# Fitting a nanobody to ribosomal RNA small subunit methyltransferase E

How can a binder cover exposed aromatic rings while accommodating the charged side chains beside them? Rings favor burial, whereas charges need water or a polar partner. This site on ribosomal RNA small subunit methyltransferase E from Cytophagales presents both to a nanobody.

Target sequence: MNIFYEPDIKNTLKLSEEESRHAIKVLRLTAGDLLYVVDGKGGYFKTQVSNAHEKRCELRILEEFPEFGKRDFYIHIAIAPTKNLDRIEWMVEKCVEIGVDEISFLQSRYSERKEIKIARIEKIAIGAMKQSLKAFLPKLNEMVRFEQFLKSDDFSGVQKFIAHLEESERKLLQHEIKTKEKYCILIGPEGDFSKEEISQAIASGFNPVSLGESRLRTETAGIVACHTLNLVNQ

Starting nanobody: QVQLQESGGGLVQAGGSLRLSCAASAAISSFDYMGWYRQAPGKERAAAAAAGSRGATWAADSVKGRFTISRDNAKNTVYLQMNSLKPEDTAVYYCAAIDRNRPLEFYWGQGTQVTVSS

Here is the predicted structure of the unmutated complex.
């Protein structure tokens, strides 16, 4: 089963060049064949090929299913990426598969990366969205310094968390959540956030939580946090 | 194999109300999407309202504030409450569903006529 992505399908009535080559050259679809399109904004479309052009495949919309898979909660994962881009791409792929609404990348004190190419991450997210039959593309934010992220005004009405291996209290994320709301959780690099960073986050209203007793790699912690937030909202 | 059966259509005066029901032959808890579509004379079929399995709902701008969709998983039924009806709401109303386990298979009812007289 193959899902295609076209963010402006209702206006363009065609696939991008890349998607057209996949549909026509690889899958050998012809005029009259059905294919399904997501617009990344909740639109799920049953379409029919009207012109099987390898670069400009034209479509007729047969059915529209708006707000497909819309949820009444919102998950924002903010992560300090590891030096290995493949691990971060894998985390993004799995978070999209599990269900995530927004991903941010943090430059923390112990971060090894100073830049991340959102265009490449977006391609991974689009692929994961199509593969998991979702219609909402997560919002992907460019890398920002940890301090700048904390100063954002976008946290109105957001339950804020920071994942931290604190020994004194084992407040598990799943026990600290009020369901059906907006969430943002900060995930640190392999060496964790610095004591100064944790103090700054707490001062900004982020609540320290544990993701369990096991030590987790950064990318695994991101996935576990994402999954925990999804499960408690079931 | 899943059958959807609409009921509750009929003739109503402008400003009146109707409640449509869509009964499913199987448990609707597995349906990630259930919705009401309508096809007015000379128009293409379009979505009016939809509900996900987890409580989120949506209504088209043309009916927002007047139409409310709800689900009753225990009764395997989806409802469309239609208030402040207008002649422009005259259409055949269809129930549609997408099963989580078969996400490219769409189930449709046969439709129920709603006629709003002025």
């Amino acid at each position: 089963m193959n899902i295609f992505y076209e963010p402006d399908i209702k206006n363009t009535l065609k696939l991008s060049e890349e998607e057209s080559r996949h549909a026509i050259k690889v899958l050998r679809l012809t005029a009259g064949d059905l294919l399904y399109v997501v617009d990344g904004k909740g639109g799920y479309f049953k379409t029919q090929v009207s012109n099987a052009h390898e670069k400009r495949c034209e479509l007729r919309i047969l059915e529209e299913f708006p707000e497909f898979g819309k949820r009444d909660f919102y998950i924002h994962i903010a992560i300090a990426p590891t030096k290995n881009l493949d691990r971060i791409e894998w985390m993004v792929e799995k978070c999209v598969e599990i269900g995530v609404d927004e991903i941010s990348f943090l430059q923390s004190r112990y971060s090894e990366r100073k830049e991340i190419k959102i265009a490449r991450i977006e391609k991974i997210a689009i692929g994961a969205m199509k593969q998991s039959l979702k219609a909402f593309l997560p919002k992907l934010n460019e890398m920002v310094r940890f301090e700048q992220f904390l100063k954002s005004d976008d946290f109105s009405g957001v339950q804020k968390f920071i994942a931290h291996l604190e020994e004194s209290e084992r407040k598990l994320l799943q026990h600290e959540i009020k369901t059906k709301e907006k969430y943002c959780i900060l995930i640190g690099p392999e060496g964790d956030f610095s004591k100064e960073e944790i103090s700054q986050a707490i001062a900004s209203g982020f609540n320290p939580v544990s993701l369990g007793e096991s030590r987790l790699r950064t990318e695994t912690a991101g996935i576990v946090a994402c999954h925990t937030l999804n499960l408690v909202n079931q | 194999q899943v059958q959807l059966q609409e009921s509750g259509g009929g003739l109503v005066q402008a400003g009146g109300s109707l409640r449509l029901s869509c009964a499913a032959s199987a448990a609707i808890s597995s349906f990630d999407y259930m919705g009401w579509y309508r096809q007015a004379p000379g128009k293409e079929r379009a979505a009016a309202a939809a509900a996900g399995s987890r409580g989120a709902t949506w209504a088209a701008d043309s009916v927002k504030g007047r139409f409310t969709i709800s689900r009753d998983n225990a009764k395997n039924t989806v409802y469309l409450q239609m208030n402040s009806l207008k002649p422009e709401d005259t259409a055949v109303y269809y129930c549609a569903a997408i099963d989580r386990n078969r996400p490219l298979e769409f189930y449709w009812g046969q439709g129920t006529q709603v006629t709003v007289s002025s």

All structures and binding effects here are computed, not measured. Numbering runs sequentially along each chain and follows no antibody scheme. Each round alters the incumbent, the best design so far, and residues belong to the nanobody unless marked as the target's.

## CDR1, CDR2 and their neighbors

Problem 1. Y33 in CDR1 rests on target F65 and F68, A56 in CDR2 on target K70 and R71, and L104 in CDR3 on target M1 and Y36. What do Y33T, A56Q and L104A do together?

Solution. Predicted affinity is far lower, and the starting design stays. The variant cannot be placed reliably, and this round cannot assign blame among the substitutions.

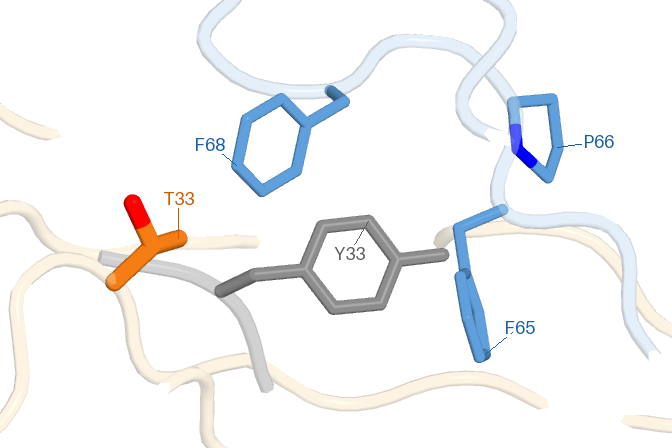
Y33T is shown with the old side chain gray, the new one orange, and target F65, P66 and F68 blue. Each close-up shows one of several predicted models, with close polar atoms joined by dashes; the text counts only contacts that most of the models share.

Problem 2. What happens with Y33T alone, which removes the ring lying against target F65 and F68?

Solution. The variant is predicted to bind far more weakly, with no dependable pose. Threonine probably cannot cover the two phenylalanines.

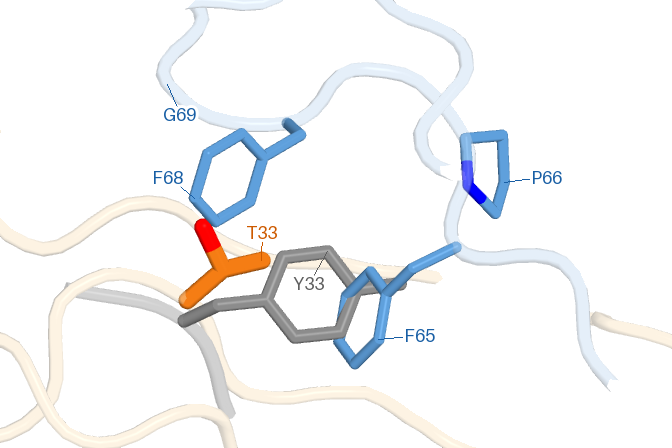
Y33T appears beside target F65, P66, F68 and G69.

Problem 3. W58 in CDR2 lies against target P66 and E67. How does W58R fare?

Solution. Predicted affinity falls sharply, and the docking is uncertain. Arginine could in principle pair with glutamate, but a broad ring against proline seems more valuable.

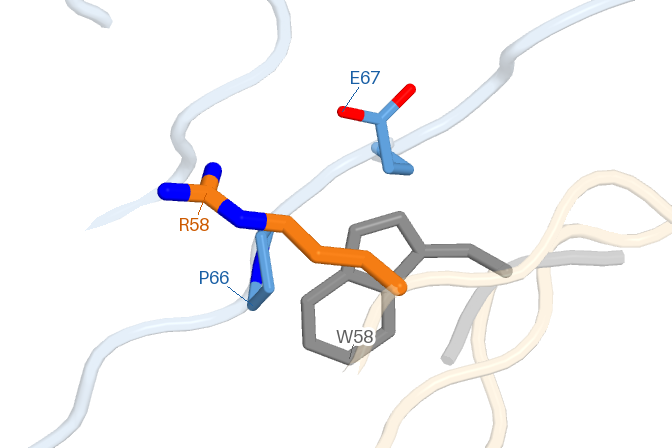
W58R is drawn with target P66 and E67.

Problem 4. Y33S puts a small hydroxyl side chain where tyrosine meets target F65 and F68. What follows?

Solution. Predicted affinity is lower, though the drop is smaller than with threonine. Lost ring packing is the likely cost, but no trustworthy pose explains the difference.

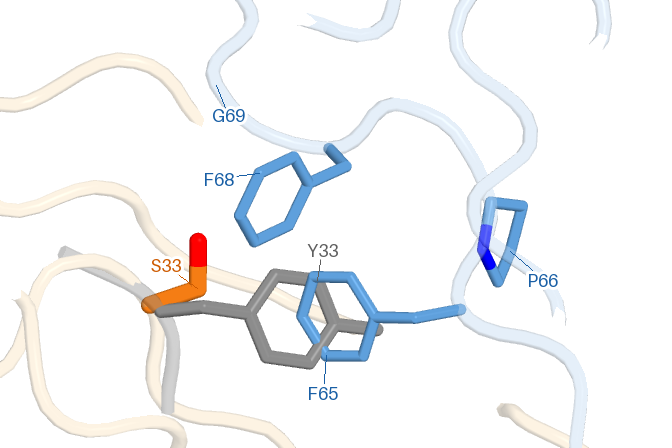
Target F65, P66, F68 and G69 accompany Y33S.

Problem 5. How does Y33R, long and positively charged, compare with tyrosine against target F65 and F68?

Solution. It is predicted to bind much more weakly, and its placement is unresolved. A charge is probably costly to bury on this nonpolar patch.

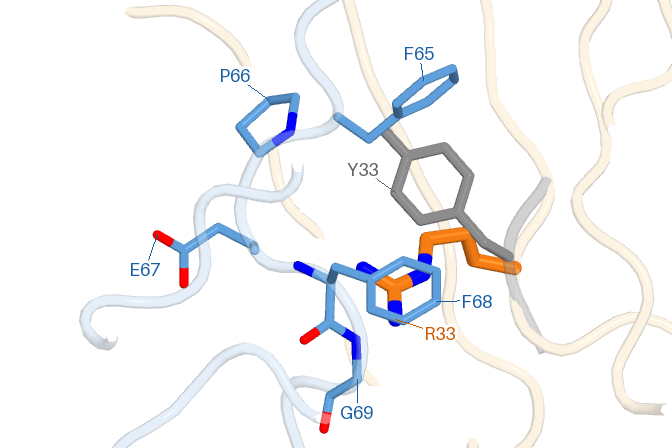
The Y33R variant is laid onto the earlier pose, with target F65, P66, E67, F68 and G69.

Problem 6. A56 sits against target K70 and R71. What does A56L change?

Solution. Predicted affinity is lower, with no reliable contacts to inspect. A purely greasy extension may suit this charged loop poorly.

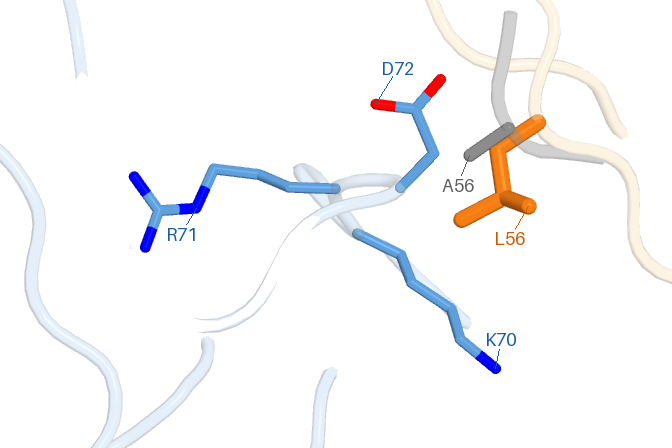
A56L appears with target K70, R71 and D72.

Problem 7. Y33I offers target F65 and F68 a branched hydrocarbon in place of a ring. What results?

Solution. Predicted affinity is far lower, so the starting design remains the incumbent. No clear pose emerges, but hydrophobicity alone appears insufficient here.

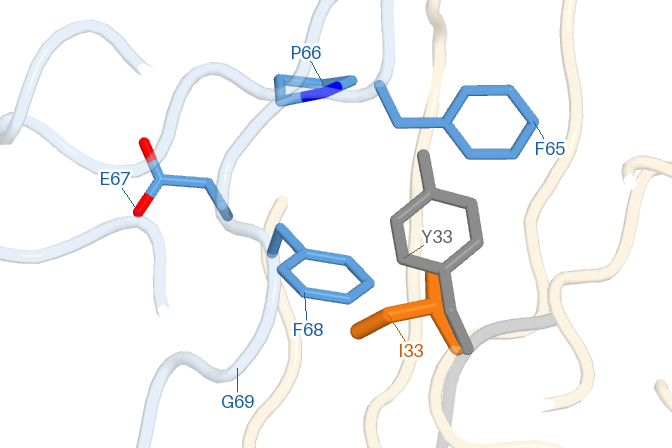
Y33I is shown near target F65, P66, E67, F68 and G69.

## CDR3 and the target's strands

Problem 8. F106 in CDR3 touches target Y36, Y44 and F65. What is the effect of F106N?

Solution. The variant is predicted to bind far more tightly and becomes the incumbent. N106 keeps contact with target F65 and hydrogen-bonds to target Y36, as the backbone of L104 now does too. A smaller, polar side chain probably lets that tyrosine find partners.

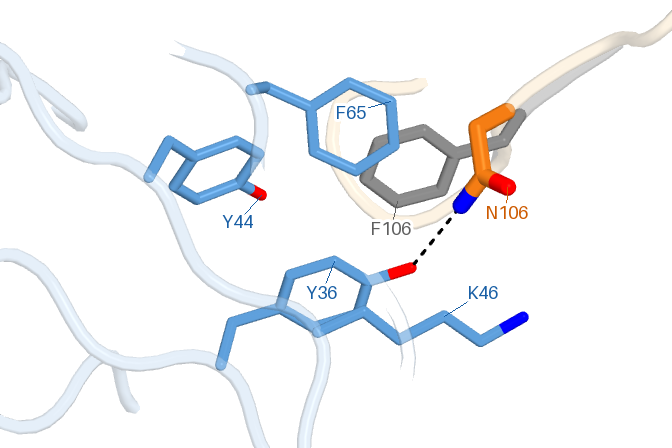
F106N is drawn among target Y36, Y44, K46 and F65.

## Across the three binding loops

Problem 9. In the incumbent, R54 of CDR2 touches target F73, makes a backbone hydrogen bond to target K180 and lies near the like charge of target R71. What does R54G do?

Solution. Predicted affinity is about the same, and the substitution is not kept. G54 holds no lasting contact, so relief from repulsion may offset the lost interactions.

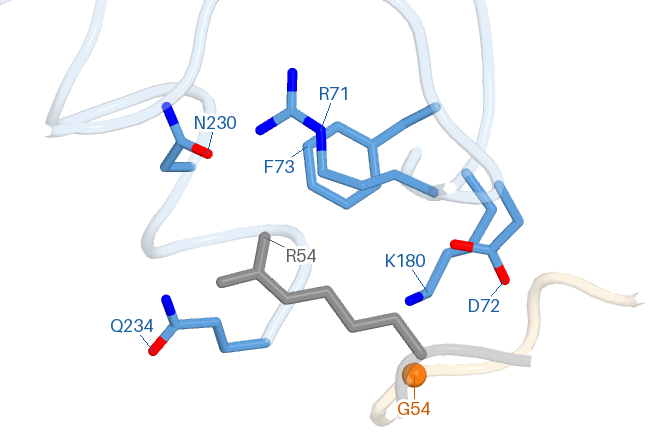
R54G appears with target R71, D72, F73, K180, N230 and Q234.

Problem 10. Y33 covers target F65, P66 and F68, G52 in CDR2 grazes target K70, and L104 meets target M1 and Y36. How do Y33L, G52L and L104Y fare?

Solution. Predicted affinity is much lower, and the incumbent stands. The nanobody docks differently, with L33 on target Y36, F65 and F68, L52 on target Y44, F68 and L133, and Y104 on target L34. The lost ring at 33 or added bulk elsewhere could be responsible.

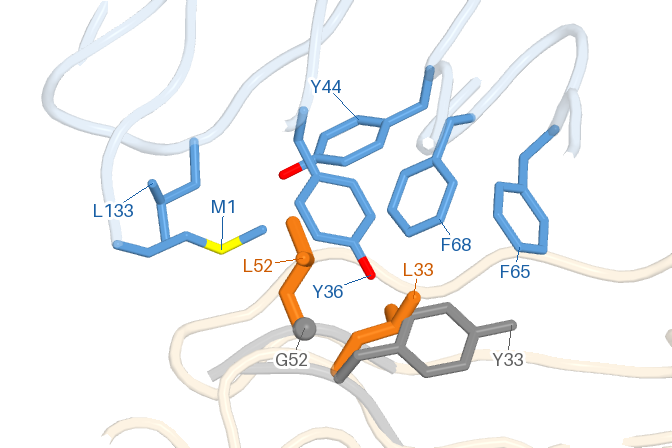
Y33L and G52L are shown with the old binder laid onto the new pose, beside target M1, Y36, Y44, F65, F68 and L133.

Problem 11. D32 in CDR1 only brushes target G69, while L104 lies on target M1 and Y36. What comes of D32I with L104F?

Solution. Predicted affinity is higher, and both are carried forward. I32 reaches target F68, and F104 adds target I3 to leucine's contacts, while R54 loses its earlier interactions, including the repulsion. Wider nonpolar coverage probably helps, though neither substitution is isolated.

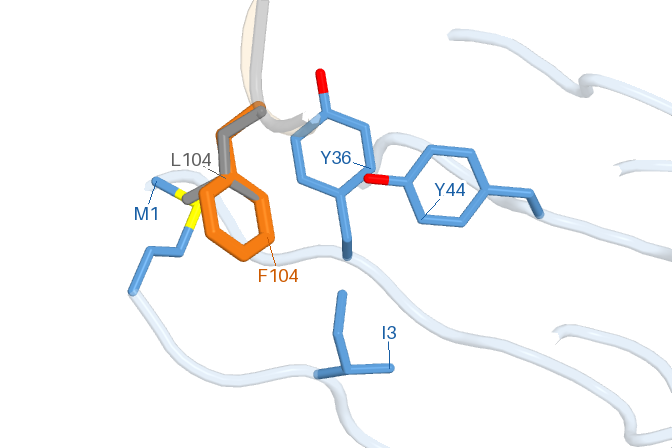
L104F is drawn with target M1, I3, Y36 and Y44.

Problem 12. What happens when Y33W enlarges the ring over target F65, P66 and F68?

Solution. Predicted affinity is essentially unchanged, so Y33 stays. W33 covers both phenylalanines and hydrogen-bonds to the backbone of target P66, suggesting that an aromatic face is what matters.

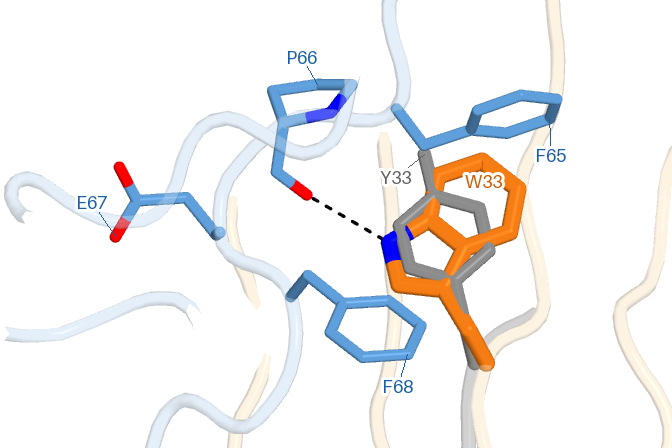
Target F65, P66, E67 and F68 are shown around Y33W.

Problem 13. I32 touches target F68, and A56 now meets target K70, R71 and D72. What do I32L and A56G do?

Solution. Predicted affinity holds roughly level, and neither is adopted. L32 still touches target F68, G56 forms a backbone-to-backbone hydrogen bond with target K70, and R54 returns to target F73 and the like-charged R71. Gains and losses may cancel.

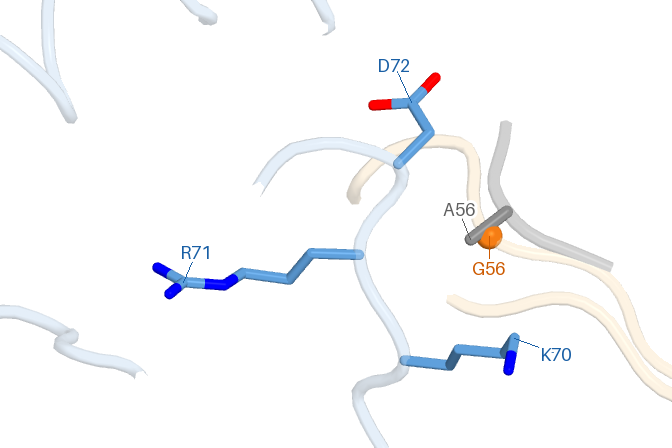
A56G appears beside target K70, R71 and D72.

Problem 14. P103 in CDR3 touches target L133 and makes a backbone hydrogen bond to target Y44. I32 meets target F68, and W58 covers target P66 and E67. How do I32L, W58E and P103I fare?

Solution. The variant is predicted to bind far more weakly and is dropped. It has no credible pose. Round 3 makes the lost tryptophan a suspect, although removing proline could also reshape CDR3.

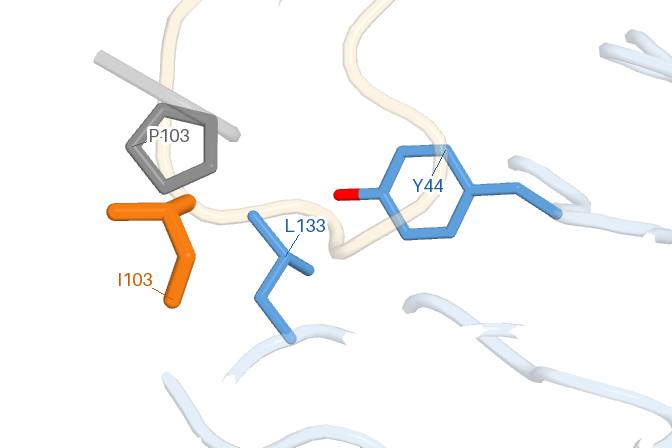
The variant carrying P103I is laid onto the earlier pose, with target Y44 and L133.

## The edges of the site

Problem 15. R54 skims target D72, K180 and Q234, and A56 contacts target K70, R71 and D72. N106 hydrogen-bonds to target Y36 and touches target F65. What follows from R54G, A56Y and N106E?

Solution. This combination is predicted to bind more tightly and takes over as incumbent. E106 preserves asparagine's contacts and adds a salt bridge to target K46. Y56 lies along target E67 and K70, hydrogen-bonding to the glutamate as leucine's side chain could not. G54 makes little contact, but G55 gains a backbone hydrogen bond to target D72, and I32 reaches target G69. The new polar pairings plausibly help, though credit cannot be divided.

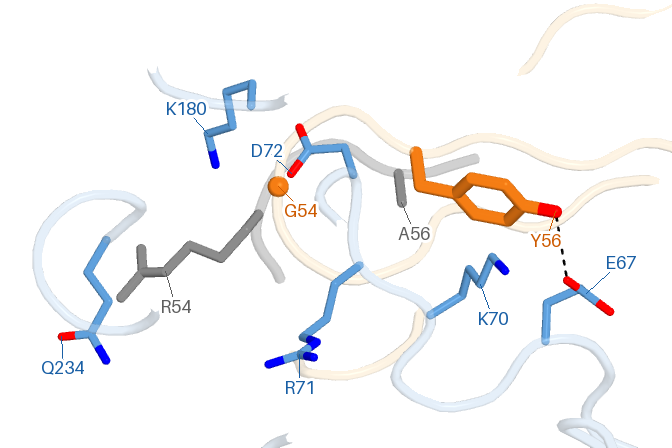
A56Y and R54G are drawn with target E67, K70, R71, D72, K180 and Q234.

Problem 16. Y56 engages target E67 and K70, and F104 covers target M1, I3 and Y36. What do Y56E and F104Y bring?

Solution. Predicted affinity is lower, so both are discarded. E56 forms a salt bridge with target K70 but loses target E67. Y104 trades the backbone hydrogen bond to target Y36 for a bond to the backbone of target M1. I32 and G54 gain backbone bonds to target G69 and K70, respectively. The lost contacts, or the cost of stripping water from new polar groups, may outweigh these gains.

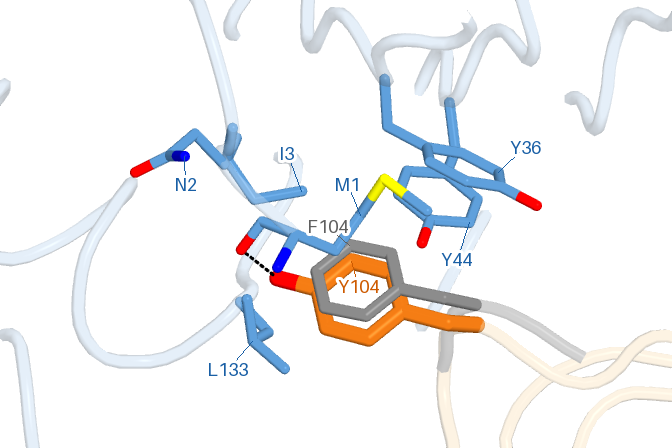
F104Y appears with target M1, N2, I3, Y36, Y44 and L133.

## The whole interface

The best design comes from round 15. It carries D32I, R54G, A56Y, L104F and F106E, and is predicted to bind far more tightly than the start.

Its sequence: QVQLQESGGGLVQAGGSLRLSCAASAAISSFIYMGWYRQAPGKERAAAAAAGSGGYTWAADSVKGRFTISRDNAKNTVYLQMNSLKPEDTAVYYCAAIDRNRPFEEYWGQGTQVTVSS

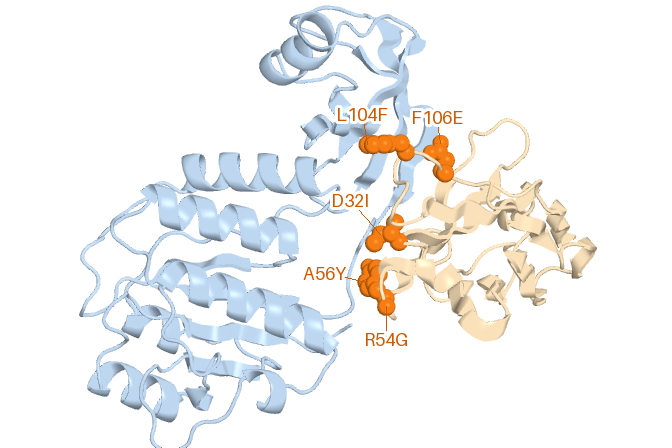
The final complex shows the target in pale blue and the binder in pale orange, with side chains that differ from the start as orange spheres.

The predictions favor an aromatic center: tyrosine or tryptophan at 33 over target F65 and F68, and tryptophan at 58 against target P66. Y37, I98 and W108 also surround target F65, and R45 pairs with target E63, though none of these is varied.

At 106 they favor a hydrogen-bond partner for target Y36, the clearest gain from a single substitution, and glutamate there also reaches target K46. Nonpolar side chains at 32 and 104 and tyrosine at 56 are supported only in combinations, while 54 accepts arginine or glycine.

They disfavor nonaromatic residues at 33, a charge in place of W58, and leucine at 56. Added hydrogen bonds and salt bridges look most useful when they preserve the contacts already there.